Mutations in a nanobody against 3-dehydroquinate synthase

The target is 3-dehydroquinate synthase, or one domain of it, with the sequence: MNREVTLPLIVDDRGTLQVSAADVSKLLRTVGGRWVRLVESGEGGLDEDTVAALTIELAKLADRIDVACIAHSSGTTP

The starting nanobody, numbered sequentially along the chain, is: DVQLQESGGGLVQAGGSLRLSCAASGSISSFNLVGWWRQAPGKEREFVARILGRRSIKLADSVKGRFTISIDSAENTLALQMNRLKPEDTAVYYCFAFNSNLYWGQGTQVTVSS

Computed backbone of the complex, before any changes:
Amino acid sequence: MNREVTLPLIVDDRGTLQVSAADVSKLLRTVGGRWVRLVESGEGGLDEDTVAALTIELAKLADRIDVACIAHSSGTTP
Amino acid sequence: DVQLQESGGGLVQAGGSLRLSCAASGSISSFNLVGWWRQAPGKEREFVARILGRRSIKLADSVKGRFTISIDSAENTLALQMNRLKPEDTAVYYCFAFNSNLYWGQGTQVTVSS
């Protein structure tokens, strides 16, 4: 349960810090996974309904990001 | 990469029963949050049922007493037993499974005629 989650930052040509959309979606899924495993183990006393609802909402948000990434990649082809 | 496949959908008269199944390319037992959502024509997707940690079951109020969710050990599938079906239950039913990634099936059509 001690898996490190990383979110690489990229500096654009204007000096602005950016993050990969795919890395954000992976982070959201990883957070959900950790919560579900904690509830399953009984550690931390987490509320099951809250964890299930939040995990699903985070995964749905991650899915929306992934869909946007696919649509962007498809739209970049002449 | 995990793929989910629903089966058991179809056309049934009101009052009838259907059993939906969901199989994973690996094993459905490897997921610690599994369940079903549905989407009726012209409506948003709605929660139907889920099992958390292989033991904590929640059903939507609209289906309590009529639907049962379970993991079928013999078939290694997630099942949704739907009894006393109503026209309002007409929808595409989607299986989902989660361990670190959330996977969705393609959906199976359930049509309940009056």
């Amino acid at each position: 349960m001690n898996r490190e989650v990383t979110l690489p930052l990229i500096v654009d040509d204007r000096g602005t810090l950016q993050v990969s959309a795919a890395d954000v979606s992976k982070l959201l899924r990883t957070v959900g996974g950790r919560w579900v495993r904690l509830v399953e183990s009984g550690e931390g006393g987490l509320d099951e309904d809250t964890v299930a609802a939040l995990t699903i909402e985070l995964a749905k948000l991650a899915d929306r990001i992934d869909v946007a990434c696919i649509a962007h990649s498809s739209g970049t082809t002449p | 990469d995990v793929q989910l496949q629903e089966s058991g959908g179809g056309l049934v008269q009101a009052g009838g029963s259907l059993r939906l199944s969901c199989a994973a390319s690996g094993s459905i037992s490897s997921f610690n949050l599994v369940g079903w959502w549905r989407q009726a024509p012209g409506k948003e997707r709605e929660f139907v049922a889920r099992i958390l940690g292989r033991r904590s079951i929640k059903l939507a109020d609209s289906v309590k007493g009529r639907f049962t969710i379970s993991i079928d050990s013999a078939e290694n599938t997630l099942a949704l037993q739907m009894n006393r079906l109503k026209p309002e239950d007409t929808a595409v039913y989607y299986c989902f499974a989660f361990n670190s990634n959330l996977y969705w099936g393609q959906g199976t059509q359930v049509t309940v005629s009056s």

All structures and binding effects described here are computed, and none has been measured.

Computationally, the binder carrying N32Q and L52Y binds less well than the starting design, which remains the running best. The binder's N32, in CDR1, lies against the target's V36 and hydrogen-bonds to its E40, while L52, in CDR2, rests on the target's V39 and E48. The variant has no reliable pose. Both replacements are larger and may crowd the interface, but their effects cannot be separated.

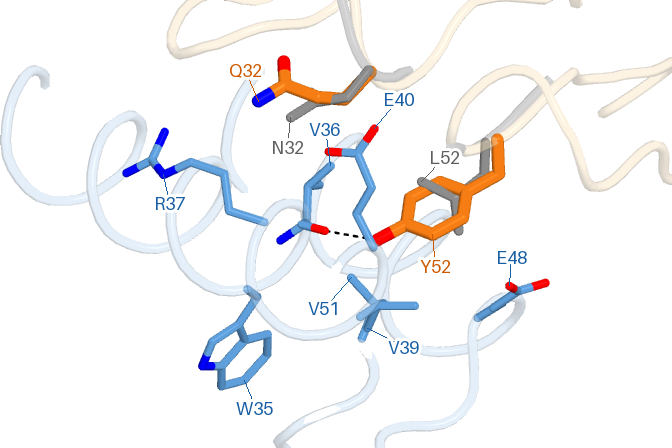
N32Q and L52Y near target residues V36, V39, E40 and E48, with old side chains gray, new ones orange and the target's residues blue. Only one of the repeated predictions is pictured each time, with dashes for its possible hydrogen bonds; some don't hold up in repeat predictions, and the text doesn't count them.

If F98Q is engineered into this binder, the target is predicted to find it a looser partner. F98, in CDR3, covers the target's G32, G33, V36 and T55, and the glutamine variant cannot be placed with confidence. Glycines leave a helix surface exposed, which probably suits a flat ring better than a flexible amide.

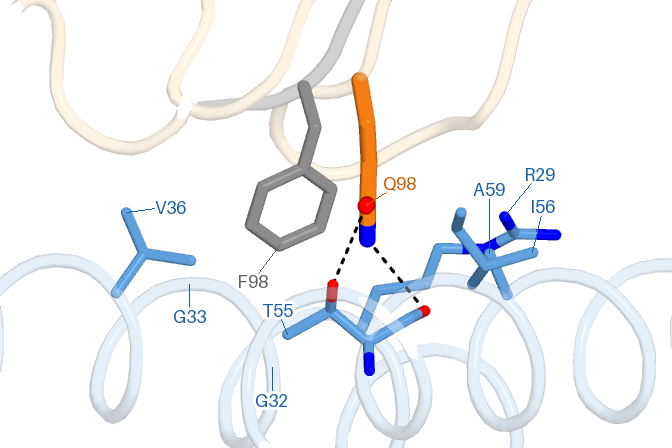
F98Q beside target residues G32, G33, V36 and T55.

It seems from the modelling that F98Q with L102M, when placed in the running best, is unfavorable to binding. Besides removing the ring, this design replaces the CDR3 leucine that touches the target's A59, and its pose is uncertain. Methionine does not rescue F98Q, though its own effect is unknown.

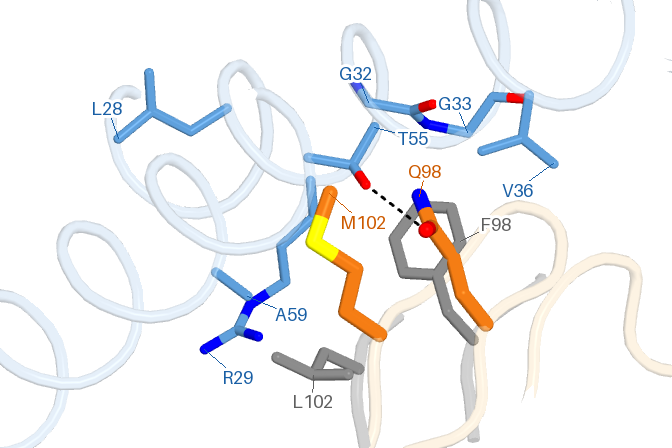
F98Q and L102M with target residues G32, G33, V36, T55 and A59.

In the computation, the binder carrying F98W compares favorably with the running best and replaces it. Tryptophan meets the same target residues as phenylalanine, G32, G33, V36 and T55, while the binder's L33 loses touch with T55. No new partner explains the gain, but the broader ring plausibly covers this shallow patch more fully.

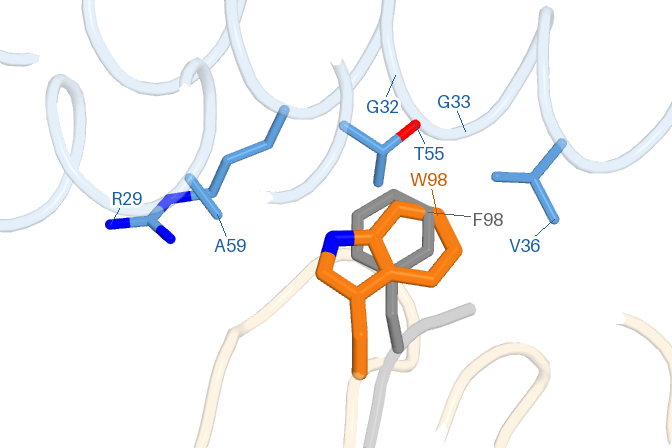
F98W against target residues G32, G33, V36 and T55.

With R50Y added, the binder is expected to be a far looser partner. R50, in CDR2, forms a salt bridge with the target's D49 and lies against its A52. Tyrosine yields no dependable complex, probably because a neutral ring cannot replace that charge pairing.

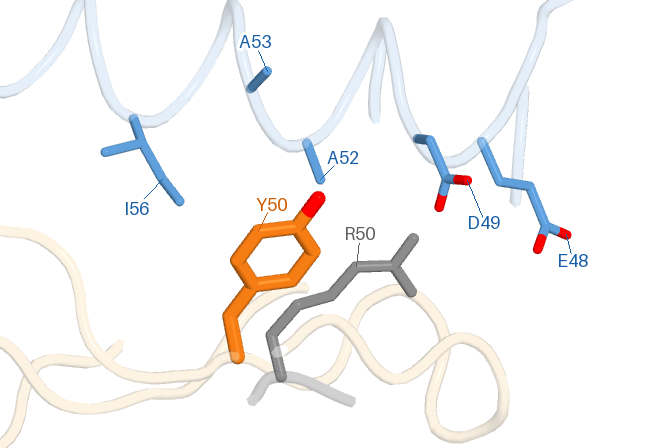
R50Y near target residues D49 and A52.

L33W appears strongly unfavorable to predicted binding. In the running best, this CDR1 leucine nestles against the target's A52 and I56, whereas the tryptophan variant finds no settled position. The site probably has room for an aliphatic side chain but not a double ring.

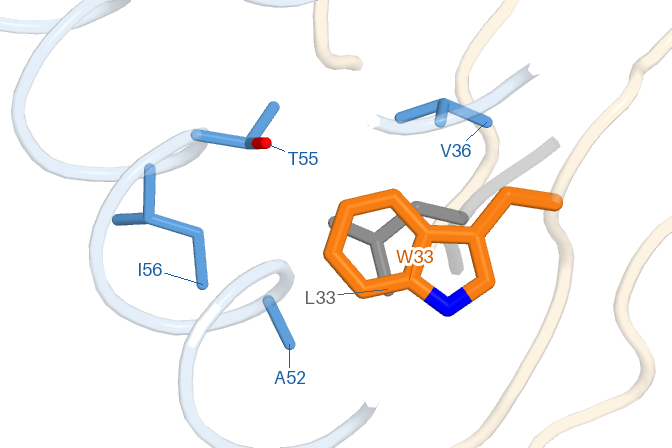
L33W near target residues A52 and I56.

Computationally, the binder carrying G53E and R55H, both in CDR2, falls behind the running best. G53 only grazes the target's E40, and R55 forms a salt bridge with its E48. The new pose is unresolved. Adding an acid and removing a positive charge could each be costly beside these glutamates.

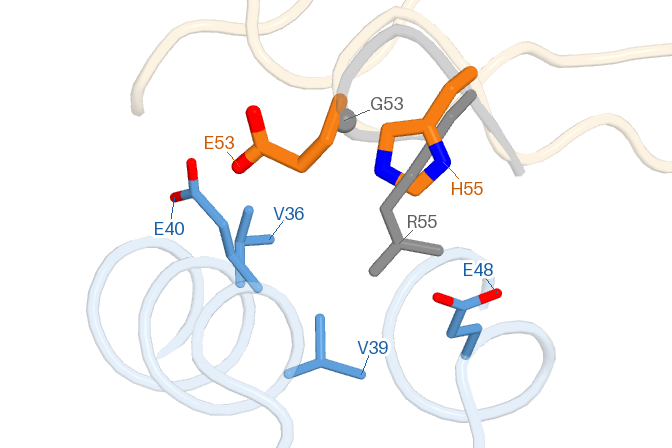
G53E and R55H near target residues E40 and E48.

If S100E and L102E are introduced into CDR3, the target is predicted to find the binder a much looser partner. S100 now merely brushes the target's R29 and G33, while L102 sits on its I56 and A59. No trustworthy pose emerges. A charge on that nonpolar patch is a likely cost, although S100E may contribute.

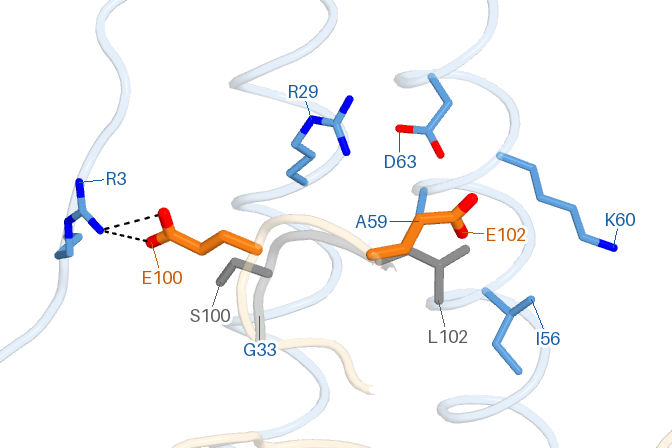
S100E and L102E with target residues R29, G33, I56 and A59.

S56K with N101Y seems inconsequential for modelled binding, and the pair is not kept. In CDR2, serine's hydrogen bond to the target's E48 gives way to a lysine salt bridge, with packing on the target's V39 and E48. In CDR3, tyrosine leans on the target's R29, which asparagine scarcely reached. Added contacts need not bring a net gain, perhaps because ordering and desolvating exposed side chains has a price.

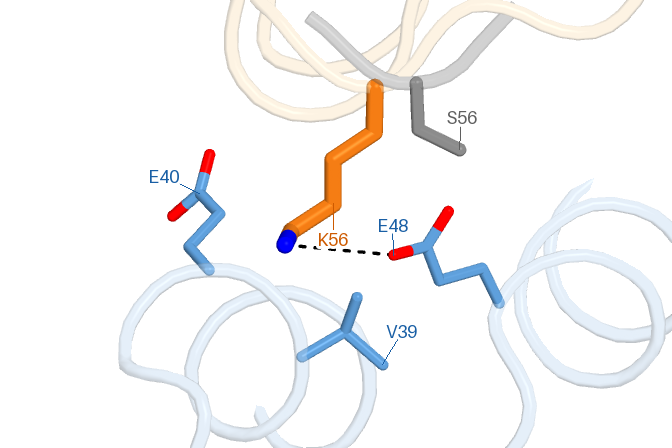
S56K beside target residues V39, E40 and E48.

In the computation, the binder carrying S56T compares unfavorably with the running best. Threonine keeps serine's hydrogen bond to the target's E48 and also packs against that residue, so the contacts do not explain the decline.

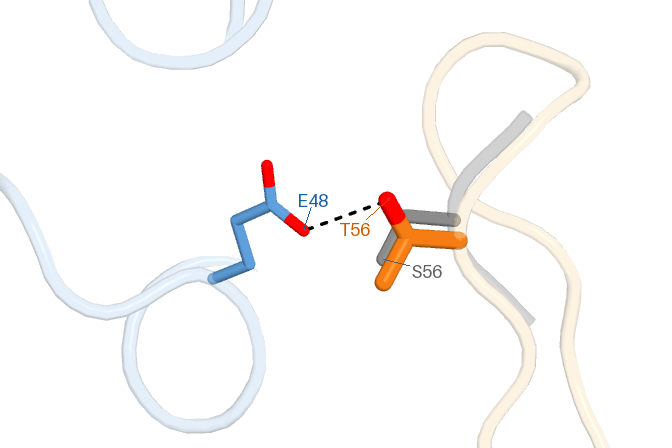
S56T beside target residue E48.

Given L52H, the binder is expected to hold the target far more loosely. The leucine's packing on the target's V39 and E48 gives way to an undetermined pose. A rigid, polar ring probably fits poorly against valine and the hydrocarbon stem of glutamate.

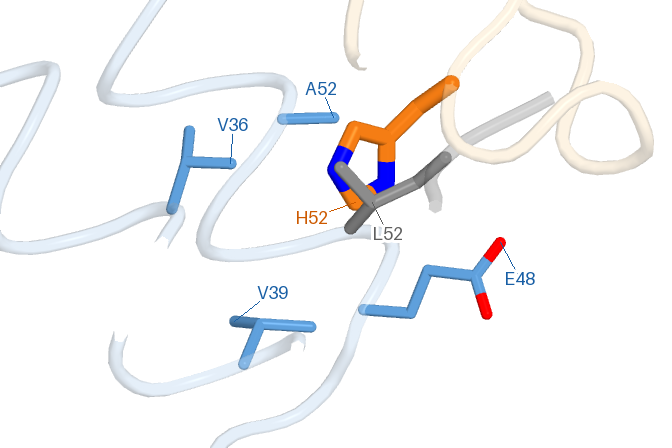
L52H near target residues V39 and E48.

L102A, when placed in the running best, is predicted to be highly unfavorable to binding. Leucine spans the target's I56 and A59, and with alanine the complex is no longer well defined. Since alanine is also nonpolar, the loss suggests that reach matters here.

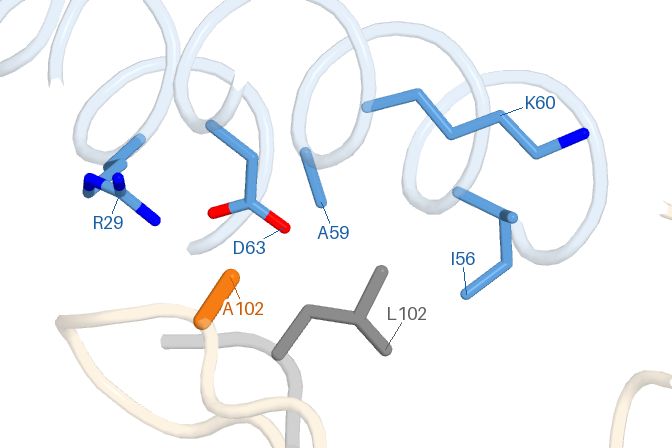
L102A near target residues I56 and A59.

Computationally, the binder carrying L52E binds far less well than the running best and has no credible pose. Glutamate removes the leucine that rests on the target's V39 and E48, and probably brings like charges together near the target's E48 and D49.

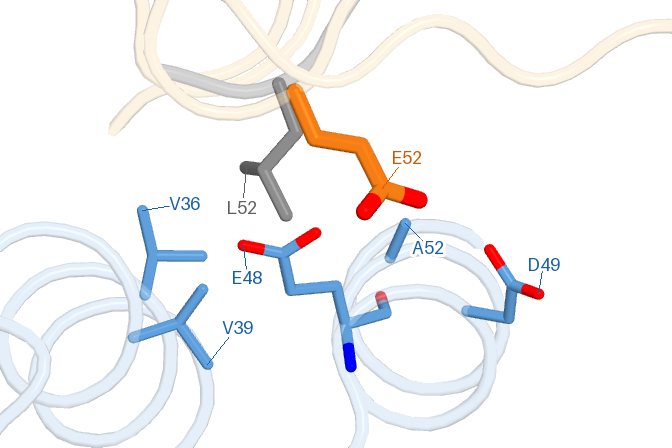
L52E, laid onto the earlier design's pose, near target residues V39, E48 and D49.

If L102H is engineered into this binder, the modelled target finds it a looser partner. The placement is again doubtful, though the decline is smaller than with alanine. Histidine may supply some of leucine's bulk over the target's I56 and A59 without matching its nonpolar surface.

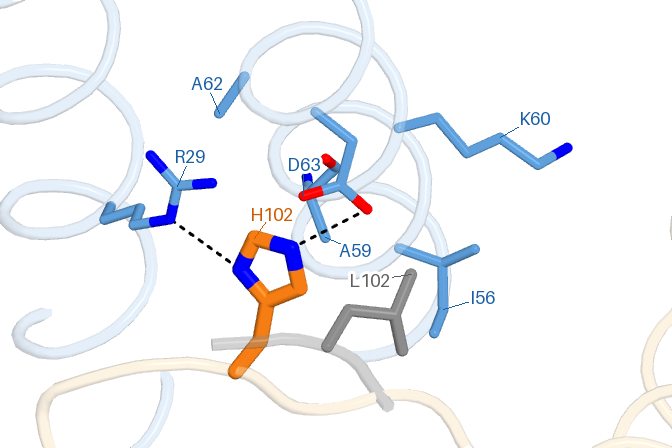
L102H near target residues I56 and A59.

It seems from the modelling that W98L is unfavorable to binding. Leucine still touches the target's T55 but loses its G32, G33 and V36. Hydrophobicity alone therefore appears insufficient without the breadth of a ring.

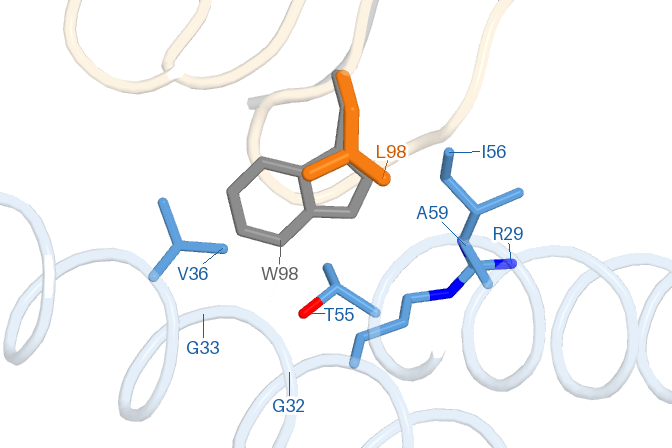
W98L with target residues G32, G33, V36 and T55.

In the computation, the binder carrying W98E also trails the running best. Tryptophan's coverage of the target's G32, G33, V36 and T55 is replaced by no clear arrangement. Like glutamine, glutamate is probably too narrow and polar for this patch.

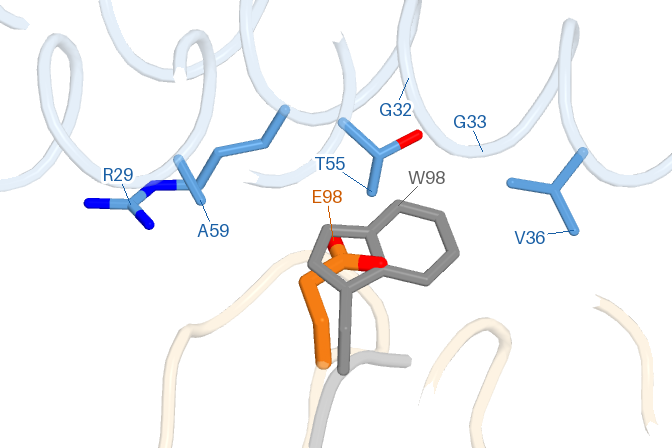
W98E near target residues G32, G33, V36 and T55.

With G53L added, the binder is expected to be a tighter partner, and it becomes the running best. Where glycine hardly reached the target's E40, leucine packs against its V36, V39 and E40. The binder's R55 also gains a hydrogen bond to the backbone of the target's V39. Filling this space apparently outweighs the loss of the binder's N32 hydrogen bond to E40 and its L52 contact with V39.

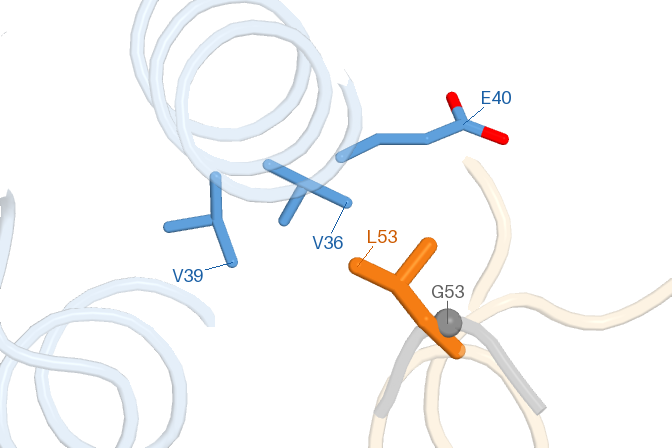
G53L against target residues V36, V39 and E40.

N32D with L33I, when placed in the running best, is predicted to favor binding, and both mutations are kept. Aspartate retains asparagine's contact with the target's V36 and adds a salt bridge to its R37. Isoleucine meets the target's A52, T55 and I56, as leucine does by this stage, and the binder's W98 now reaches I56 too. Charge pairing and adjusted packing may both help, but neither mutation is tested alone.

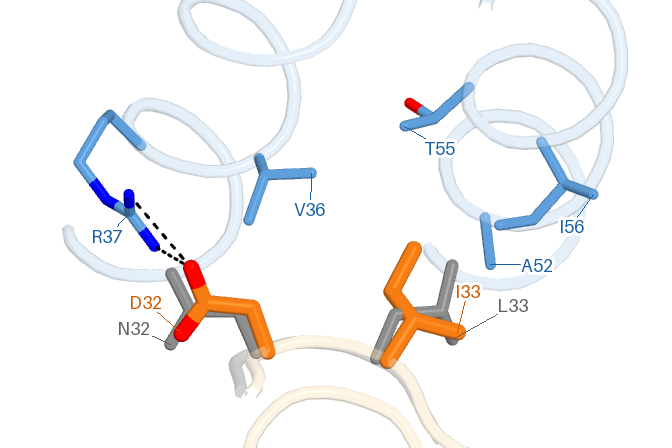
N32D and L33I with target residues V36, R37, A52, T55 and I56.

The best design overall carries N32D, L33I, G53L and F98W. It is predicted to bind far better than the starting nanobody, with moderate confidence in its interface. Its sequence is: DVQLQESGGGLVQAGGSLRLSCAASGSISSFDIVGWWRQAPGKEREFVARILLRRSIKLADSVKGRFTISIDSAENTLALQMNRLKPEDTAVYYCFAWNSNLYWGQGTQVTVSS

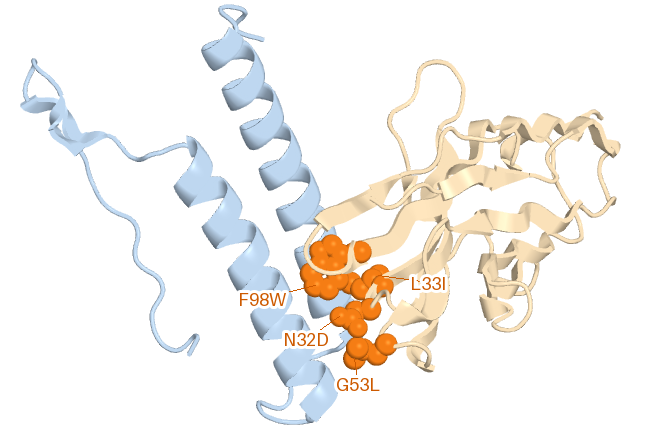
The whole final complex, with the target pale blue, the binder pale orange and side chains that differ from the start as orange spheres.

On this helical target, the predictions favor a nonpolar center bordered by complementary charges. Binder position 98 needs a broad aromatic ring over the target's G32, G33, V36 and T55, with tryptophan the best of those tried. Leucine suits binder position 53 against V36, V39 and E40, position 52 against E48, and position 102 against I56 and A59. Position 33 takes leucine or isoleucine beside A52 and I56.

At the border, the predictions favor keeping the binder's R50 opposite the target's D49. The best model also pairs the binder's K58 with D49, its R55 and S56 with E48, and its D32 with R37, although the evidence for these individually is weaker. The changes to avoid are polar or charged side chains at binder positions 52, 98 and 102, smaller ones at 98 or 102, tryptophan at 33, tyrosine at 50 and threonine at 56.